# A minibinder against a GrpB family protein

## The starting design

The target is a GrpB family protein from the Terrabacteria group, and the binder has 72 residues. All structures and binding changes here come from computation on predicted interfaces, not from measurement.

Target sequence: MAIEPYSERWARDFARLARRLRSVLGEHALRIDHIGSTAVPGLAAKDRIDVQVAVADLADANPLGGAGFVELGPVEDHRPPGSDTGSDDWQKRFFQTDEGERRGNVHVRVEGRANHRYALLFRDYLREHSAAAAAYAELKRRLAAELRDVRRYAEVKDPACDLIMVAAEEWAAATAWRPGPSDG

Starting binder: RLFDKEDFLYMFKILLEAGNYEKAKIIKEVLIENFGMTDEDVEAFSFSDSKDTEEEYEEEINEFFDDLFFAF

The predicted pose of the binder on its target:
């Protein structure tokens, strides 16, 4: 998929997907949040909606399969350097909207785990730091254009995200950052 | 699904050949759990001699893992 300029439609598309997820999961969805590059106003991104659903237990996502979401897995998130290799903090369930629908990725994470925090803090940091968001967008553009080799693409992108998170964690400590209200 | 079984088989082979064993393992688990393959059948495909697939799947591999992880 090509990188596109930021579109105001992405917030509306998230809202539609969030309502669908809430209708299926009810109270089991402790939070439904717009995450990823499409959640950062002004940030160019691939035209797909990333949603995080926070649950008390990953089994709470079981109804999604019967509601037309396609699960892939078992899978885990990328583990930042220095993370505990035995930790459950990076476990998730991953669902996609079905073929022919508005493209959406649904990341189901346990509330309060490191991967749940990572997605929200990364988003909020870029929302508040337009120079960092612009630099990250340029990095992604250059990776897509100049470093398509599968041995090297992720080897550069993942550490770059982790470097941004070092700054984001310092900002979080300095501002006493907490996630805002659920988006959906 | 955005990717079918054949797409994941080629992704697995290419990642294995590139030495990205961590991501290759993820793809193998998808093939086994979501497409009903056995470990032996997935491994047998990886030994097939196909030299014209690498360029066709590099973008798909990067897109799949961008989808899978934090999507930033």
């Amino acid at each position: 998929m090509a990188i596109e300029p930021y579109s105001e439609r992405w917030a509306r598309d998230f809202a539609r997907l969030a309502r669908r997820l809430r209708s299926v999961l009810g109270e089991h969805a402790l939070r439904i949040d717009h995450i990823g590059s499409t959640a950062v106003p002004g940030l160019a991104a691939k035209d797909r909606i990333d949603v995080q659903v926070a649950v008390a237990d990953l089994a709470d996502a079981n109804p999604l399969g019967g509601a037309g979401f396609v699960e892939l897995g078992p899978v885990e998130d990328h583990r930042p350097p220095g993370s505990d290799t035995g930790s459950d903090d990076w476990q998730k369930r991953f669902f996609q909207t079905d073929e022919g629908e508005r493209r959406g990725n649904v990341h189901v994470r346990v509330e309060g785990r490191a991967n749940h925090r990572y997605a929200l803090l990364f988003r909020d940091y870029l929302r508040e730091h337009s120079a960092a968001a612009a630099a990250y967008a340029e990095l992604k553009r250059r990776l897509a254009a100049e470093l398509r080799d599968v041995r090297r693409y992720a080897e550069v992108k993942d550490p770059a995200c982790d470097l941004i998170m070092v700054a984001a964690e310092e900002w979080a400590a300095a501002t006493a950052w907490r996630p805002g209200p659920s988006d959906g | 699904r955005l990717f079918d079984k054949e797409d994941f088989l080629y992704m697995f082979k290419i990642l294995l050949e590139a030495g990205n064993y961590e991501k290759a393992k993820i793809i193998k688990e998808v093939l086994i759990e979501n497409f009903g393959m056995t470990d032996e059948d997935v491994e047998a495909f990886s030994f097939s001699d196909s030299k014209d697939t690498e360029e066709e799947y590099e973008e798909e591999i990067n897109e799949f893992f961008d989808d899978l992880f934090f999507a930033f």

The binder's helix 4 runs past the target's Val150, Tyr153, Lys46 and Arg48. It leads into an aromatic tail, in which Phe69 and Phe70 lie against the target's His78 and Phe72 meets the target's Phe122 and Tyr136. To one side, helix 2 rests on target residues Leu72 to Pro74.

## The flanks and the Lys46 patch

The first candidate is Asn20Met, at a binder loop residue that only grazes the target's Val150. Its predicted interface is better than that of the starting design, so it becomes the incumbent, the design on which further substitutions are made. Methionine lies against the target's Val150 and Arg151, and its longer, nonpolar side chain plausibly covers more of their surface.

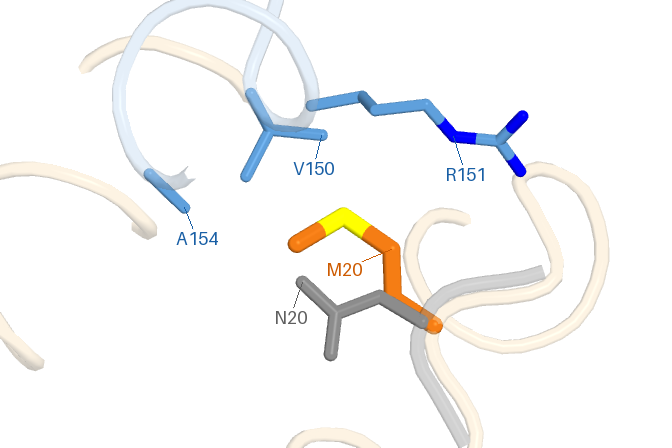
Asn20Met (old side chain gray, new one orange) beside the target's Val150, Arg151 and Ala154 (blue). Here and below, any dashes link polar atoms that lie close in one sampled model; the discussion ignores those that don't recur across predictions.

In Glu29Asn+Glu33His+Glu63Asp, Glu29 has no steady partner and Glu33 rests on the target's Pro74. Glu63 forms salt bridges with the target's Lys46 and Arg103 and a hydrogen bond to its Met1 backbone. The binder likely ranks above the incumbent, and all three substitutions carry forward. His33 stays on Pro74, with Asn29 just reaching it. Asp63 loses Arg103 but keeps the Met1 and Lys46 bonds, so a shorter acid seems sufficient, though no substitution can be credited alone.

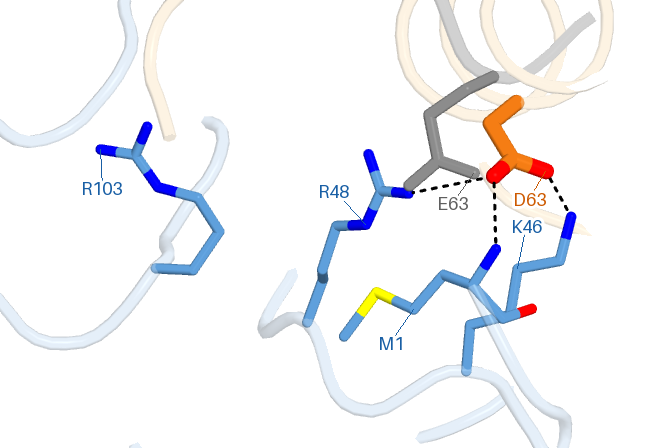
Glu63Asp with the target's Met1, Lys46, Arg48 and Arg103.

Phe8Leu+Ile26Phe+Asp63Thr replaces that new aspartate, a ring lying on the target's Leu72, and an isoleucine that skims the target's Val75. Predicted binding is worse, and the incumbent stays. Phe26 spreads over target residues Leu72, Gly73 and Val75, but Leu8 loses contact. Thr63 offers Lys46 only a hydrogen bond, so the missing charge may contribute.

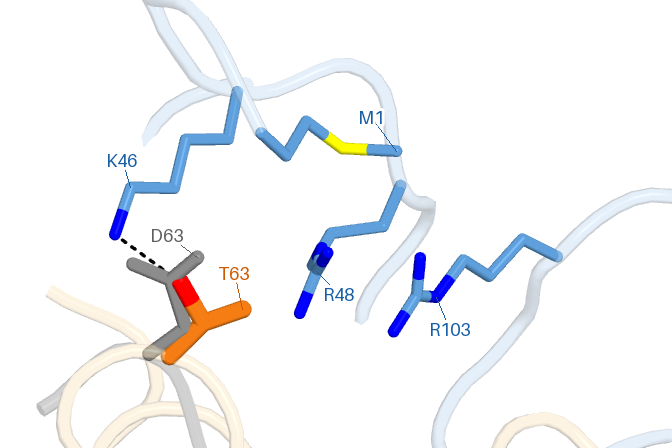
Asp63Thr with the target's Met1, Lys46, Arg48 and Arg103.

## The chain ends and helix 4

Ala71Gly removes a methyl group that touches the target's Asp50. The variant is expected to bind about as well as the incumbent and is not adopted. Glycine keeps alanine's backbone hydrogen bond to the target's Ser37, an interaction that needs no side chain.

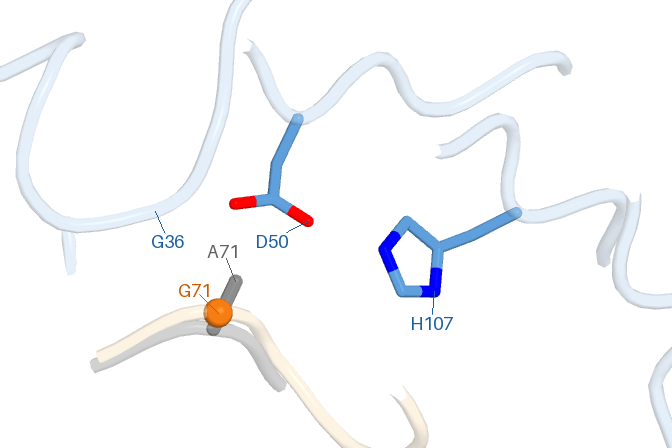
Ala71Gly with the target's Gly36, Asp50 and His107.

In Asn34Gln+Glu59Asp+Phe72Trp, Asn34 bonds to the target backbone at Glu71 and Gly73, and Glu59 brushes the target's Met1 and Arg148. Phe72 fills a pocket lined by the target's Gly36, Ser37, Phe122, Arg123, Leu126 and Tyr136, and its backbone bonds to Tyr136 and Lys157. Introducing these substitutions is predicted to lower binding sharply, so they are dropped. Gln34 keeps the Gly73 bond and Asp59 gains a salt bridge to Arg148, but Trp72 trades its pocket contacts for the target's Cys161. The indole is probably too large for the original seat.

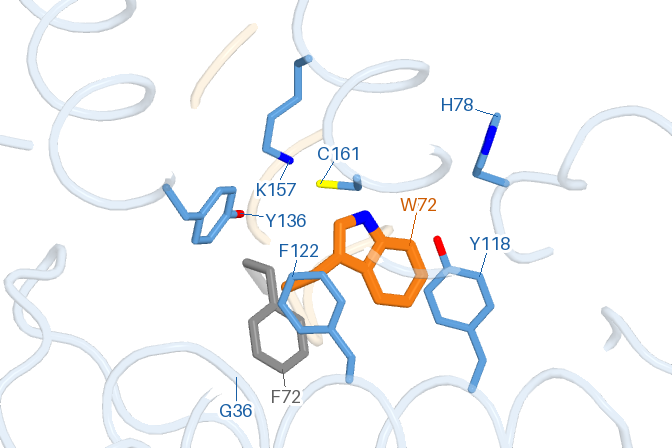
Phe72Trp with target residues including Gly36, Phe122, Tyr136 and Cys161.

Arg1His changes the binder's first residue, which is in faint contact with the target's Glu99 and Arg103. The computed verdict on binding is neutral, and arginine stays. Histidine only brushes Glu99, suggesting that neither side chain contributes much.

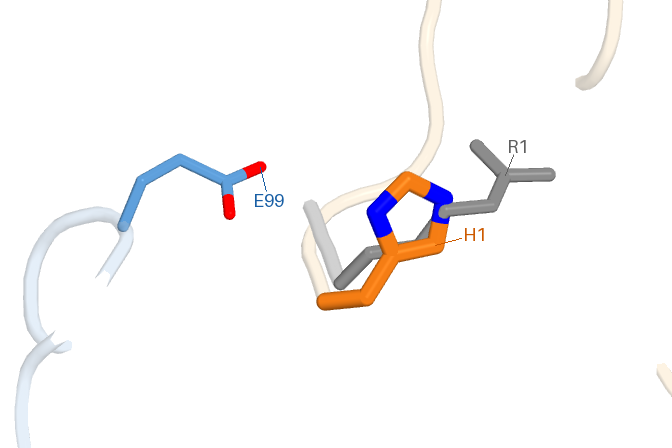
Arg1His near the target's Glu99.

Next is Glu58Ser+Asn62Ile+Phe69Asn+Phe70Gly. Glu58 and Asn62 bond to the target backbone at Val150 and Arg148, respectively. Phe69 lies on the target's Asp77 and His78, and Phe70 sits among its Asp77, Trp90, Arg109, Asn115 and Tyr118. The predicted interface is far worse than the incumbent's, and the candidate is discarded. Ile62 still touches Val150 and Tyr153 but has no polar group for a hydrogen bond, while the other three hardly engage the target. Losing two rings is a likely cost, inseparable here from the lost bonds.

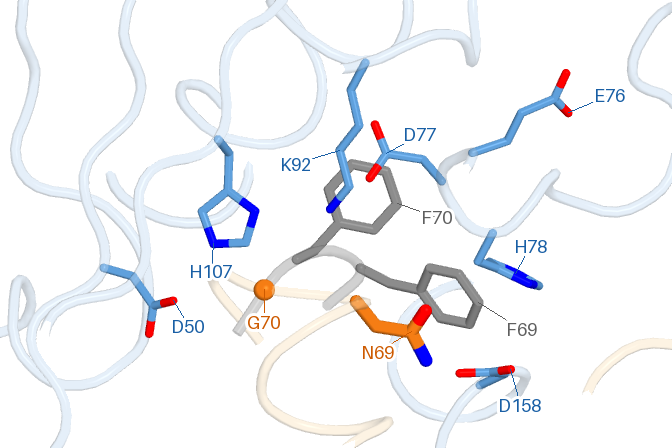
Phe70Gly and Phe69Asn with target residues including Asp77, His78, Lys92 and His107.

Glu58Ile+Asp63Asn+Phe72Tyr alters the binder's links to the target's Val150 backbone, Lys46 and Phe122 pocket. The binder likely ranks below the incumbent, which stays. Ile58 makes packing contacts only, and Asn63 reduces the salt bridge to a hydrogen bond. Tyr72 holds just Gly36 and Phe122 of the target pocket, perhaps because its hydroxyl is hard to accommodate.

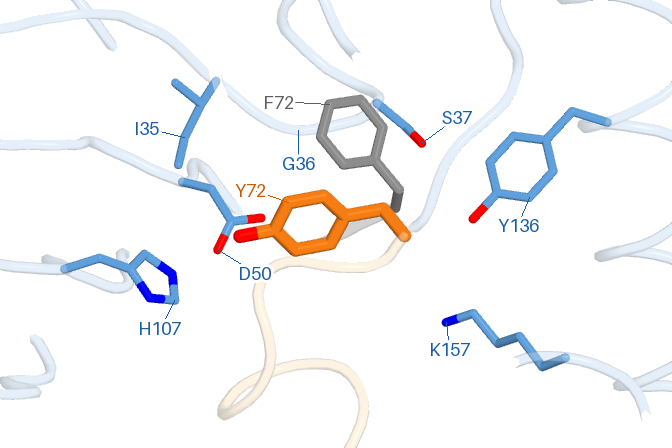
Phe72Tyr with target residues including Gly36, Ser37, Tyr136 and Lys157.

## Around the target's Val150

In Leu15Phe+Glu58Val+Leu68Ile, Leu15 skims the target's Val150, Glu58 bonds to that residue's backbone, and Leu68 rests on the target's Val75 and Phe94. Modelled binding is far worse, and nothing is kept. Phe15 and Val58 both lie against Val150, but the hydrogen bond from position 58 is gone, as is Asn62's to the target's Arg148. Ile68, which branches closer to the backbone, loses Val75. The added nonpolar contact apparently cannot cover these losses.

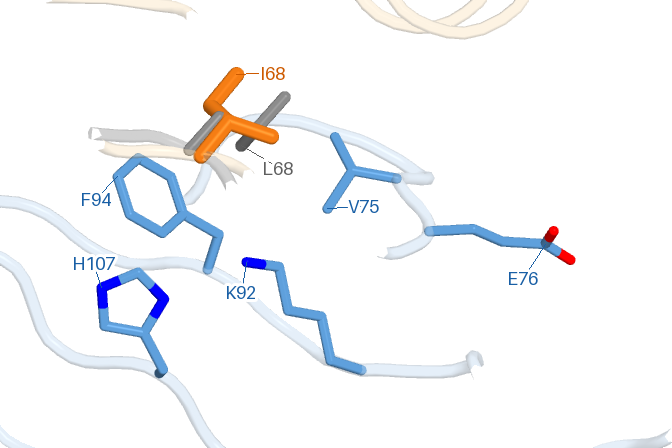
Leu68Ile with target residues including Val75, Lys92 and Phe94.

Glu58Asp shortens the same Val150 partner while keeping its negative charge, which sits near the target's Asp149. The variant is predicted to be a weaker binder than the incumbent and is set aside. Aspartate scarcely reaches Val150, the binder shifts, and Ile61 and Asn62 lose their holds on the target's Val150 and Arg148 backbone, respectively. As this substitution comes alone, it suggests that reach matters at position 58.

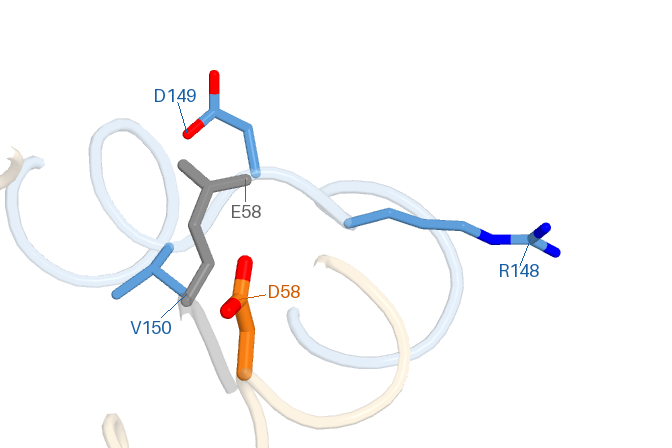
Glu58Asp with the target's Arg148, Asp149 and Val150.

Ala18Trp+Asp67Tyr+Phe72Leu changes an alanine whose backbone bonds to the target's Arg151, along with the phenylalanine in the pocket. It also replaces an aspartate that pairs with the target's Arg48 and bonds to its Asn105 and His107. These substitutions are expected to lower binding greatly and are not retained. Trp18 lies on Arg151, but Tyr67 merely leans on Arg48. Leu72 in the binder keeps its backbone bonds without the pocket packing. Both the lost charge and the underfilled pocket are plausible causes.

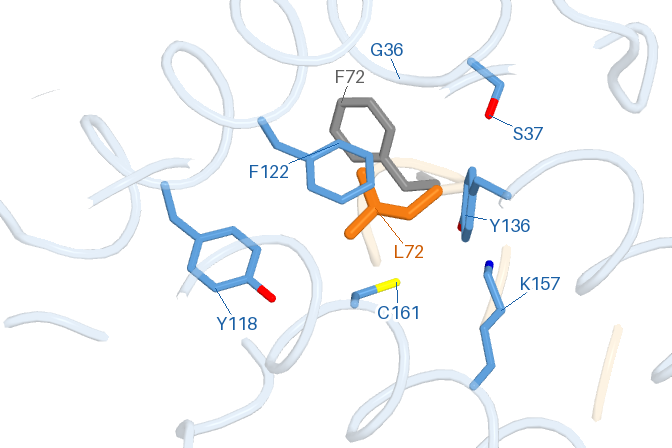
Phe72Leu with target residues including Gly36, Phe122, Tyr136 and Lys157.

Met20Asp+Val30Ile+Glu58Gln+Ala71Gly follows. On the target, Met20 covers Val150 and Arg151, Val30 touches Leu72, Glu58 bonds to Val150 close to Asp149, and Ala71 touches Asp50. The predicted verdict is favorable, and this candidate becomes the incumbent. Ile30 stays on Leu72, Gly71 keeps the Ser37 bond, and Asp20 has no steady contact, so methionine's packing appears dispensable in this setting. Gln58 retains glutamate's reach and hydrogen bond without placing a negative charge beside Asp149. That is a plausible source of the gain, though it is never tested alone.

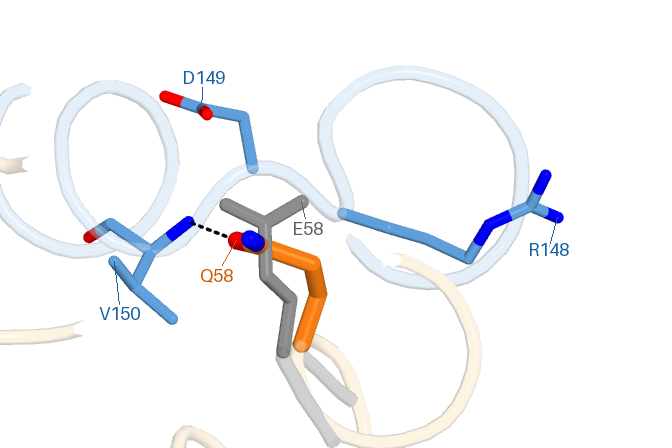
Glu58Gln with the target's Arg148, Asp149 and Val150.

Ile61Ala trims another side chain resting on the target's Val150. The predicted interface is about equal to the incumbent's, and isoleucine stays. Alanine makes little contact, but the binder's Ile14 now meets Val150 and may compensate.

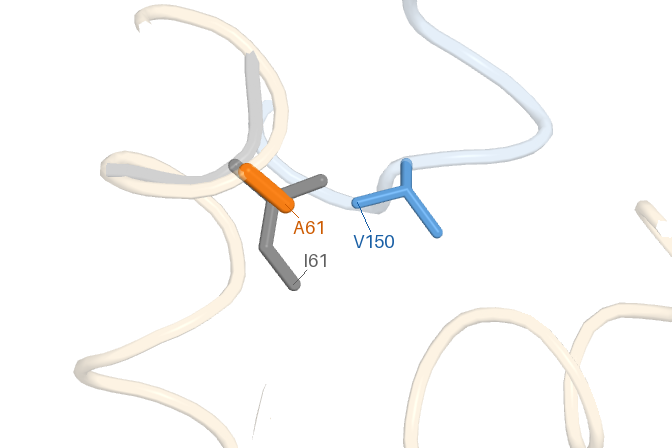
Ile61Ala beside the target's Val150.

## The aromatic tail and the outer edges

Gln58Asn+Asn62Ile+Phe69Asn+Phe70Gly changes the partners of the target's Val150 and Arg148 backbone, plus the two rings around its Asp77. The binder likely ranks below the incumbent, which is retained. Asn58 bonds to Arg148 instead of Val150, and Ile62 lies on the target's Met1 and Tyr153. Asn69 and Gly70 make only glancing contacts, probably leaving the rings' space poorly filled.

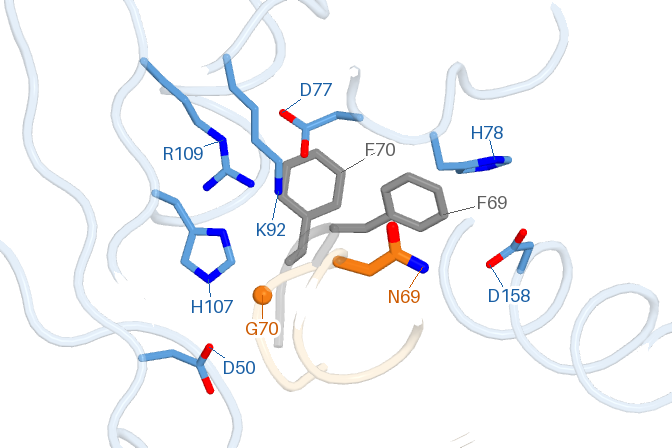
Phe70Gly and Phe69Asn with target residues including Asp77, His78, Lys92 and Arg109.

In Arg1Tyr+Asp66Asn+Phe69Leu+Phe72Tyr, Arg1 is loosely engaged, while Asp66 pairs with the target's Lys157 and bonds to its Tyr153. Phe69 lies on the target's Asp77 and His78, and Phe72 occupies the pocket. Predicted binding is much worse, and the set is dropped. Tyr1 and Leu69 touch the target only lightly, and Asn66 keeps just a hydrogen bond to Lys157. Tyr72 shifts toward the target's Tyr118 and Ala119, again suggesting a poor fit for tyrosine, though the blame cannot be apportioned.

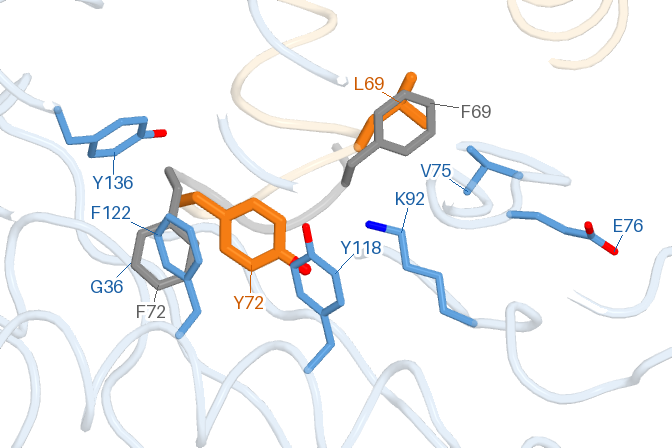
Phe72Tyr and Phe69Leu with target residues including Glu76, Lys92, Tyr118 and Phe122.

Asn29Trp+Gln58Tyr+Asp63Gln replaces residues that contact the target's Pro74, Val150 and Lys46, respectively. The variant is modelled as a far weaker binder and is not kept. Trp29 covers target residues Glu71 through Pro74, but Tyr58 finds no steady partner and Gln63 only rests on the target's Met1. The binder's Leu2 also leaves the target's Gln96, Asp98 and Glu99. The broader contact on helix 2 seemingly cannot offset these losses.

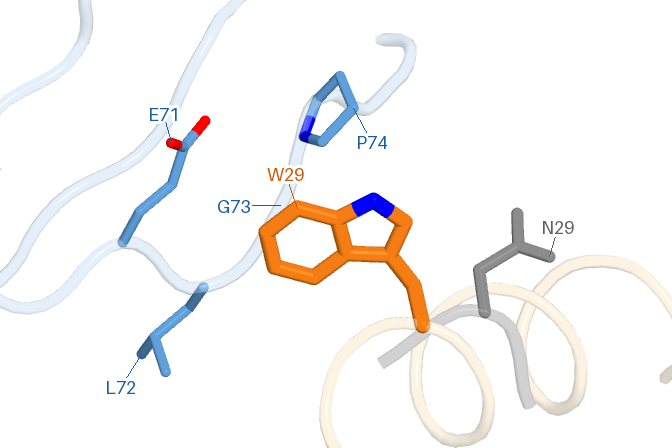
Asn29Trp with the target's Glu71, Leu72, Gly73 and Pro74.

Gln58Asn+Asn62Ile+Phe70Gly revisits the Val150 and Arg148 partners and the ring between the target's Trp90 and Tyr118, this time sparing Phe69. Introducing it is predicted to lower binding, so the incumbent stands. Asn58 and Ile62 touch Val150 without hydrogen bonds, and Gly70 makes little contact. Phe69 also loses its backbone bonds to the target's Lys92, His107 and Arg109, which hints that Phe70 helps hold the tail in place.

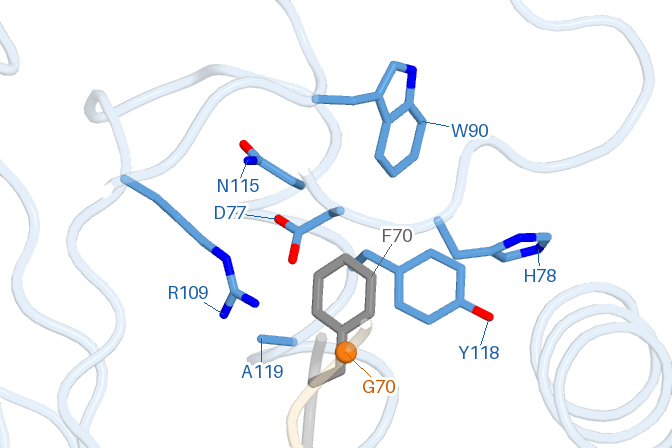
Phe70Gly with target residues including Asp77, Trp90, Arg109 and Tyr118.

Glu54Lys reverses the charge of a helix 4 residue with no steady target partner. The computed verdict on binding is neutral, and glutamate stays. Lysine finds no partner either, probably because the position lies outside the interface.

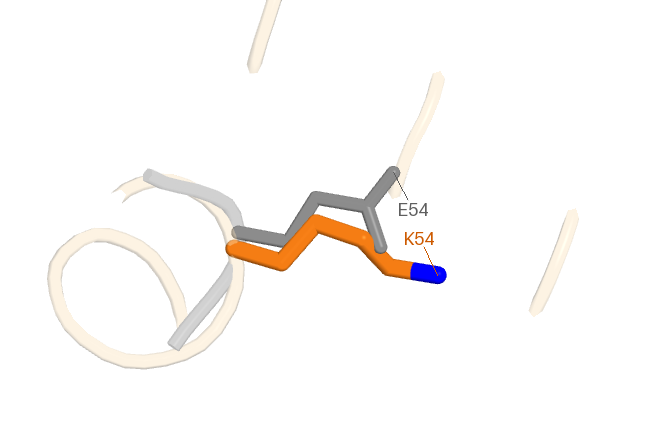
Glu54Lys, with no target residue close enough to show.

## The resulting design

The best design overall is the incumbent formed by Met20Asp+Val30Ile+Glu58Gln+Ala71Gly. Relative to the start, it carries Asn20Asp+Glu29Asn+Val30Ile+Glu33His+Glu58Gln+Glu63Asp+Ala71Gly. It is predicted to bind far better, and its modelled interface is confident.

Final binder: RLFDKEDFLYMFKILLEAGDYEKAKIIKNILIHNFGMTDEDVEAFSFSDSKDTEEEYQEEINDFFDDLFFGF

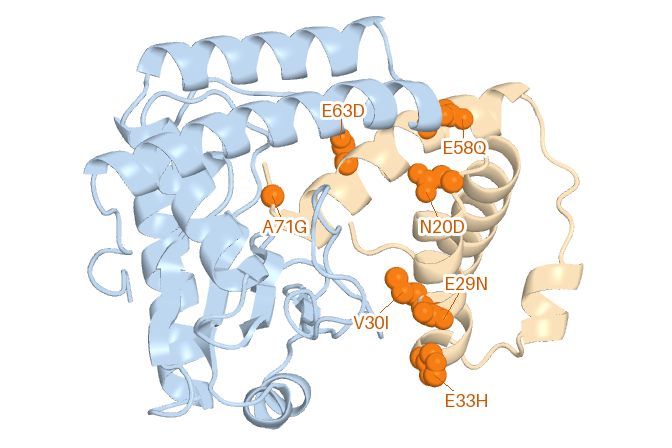
The final complex, with the target pale blue, the binder pale orange and side chains that differ from the start as orange spheres.

## What the target wants

The predictions favor a binder anchored by helix 4 and its tail, with leucine at 68 and phenylalanine at 69, 70 and 72. They favor acids at 63, 66 and 67, facing the target's Lys46, Lys157 and Arg48. Every candidate that removes one of these features fares worse, although each also carries other substitutions.

Near the target's Val150, they favor polar side chains that reach its backbone: asparagine at 62 and a long one at 58, where the best design has uncharged glutamine. Helix 2 adds support on the target's Leu72 to Pro74, while binder positions 1, 54, 61 and 71 tolerate the single substitutions tried.

The predictions argue against shortening position 58, neutralizing the three acids, stripping the tail's rings, or replacing Phe72 with tryptophan, tyrosine or leucine. Extra bulk on the flanks does not make up for losing those central contacts in any candidate tried.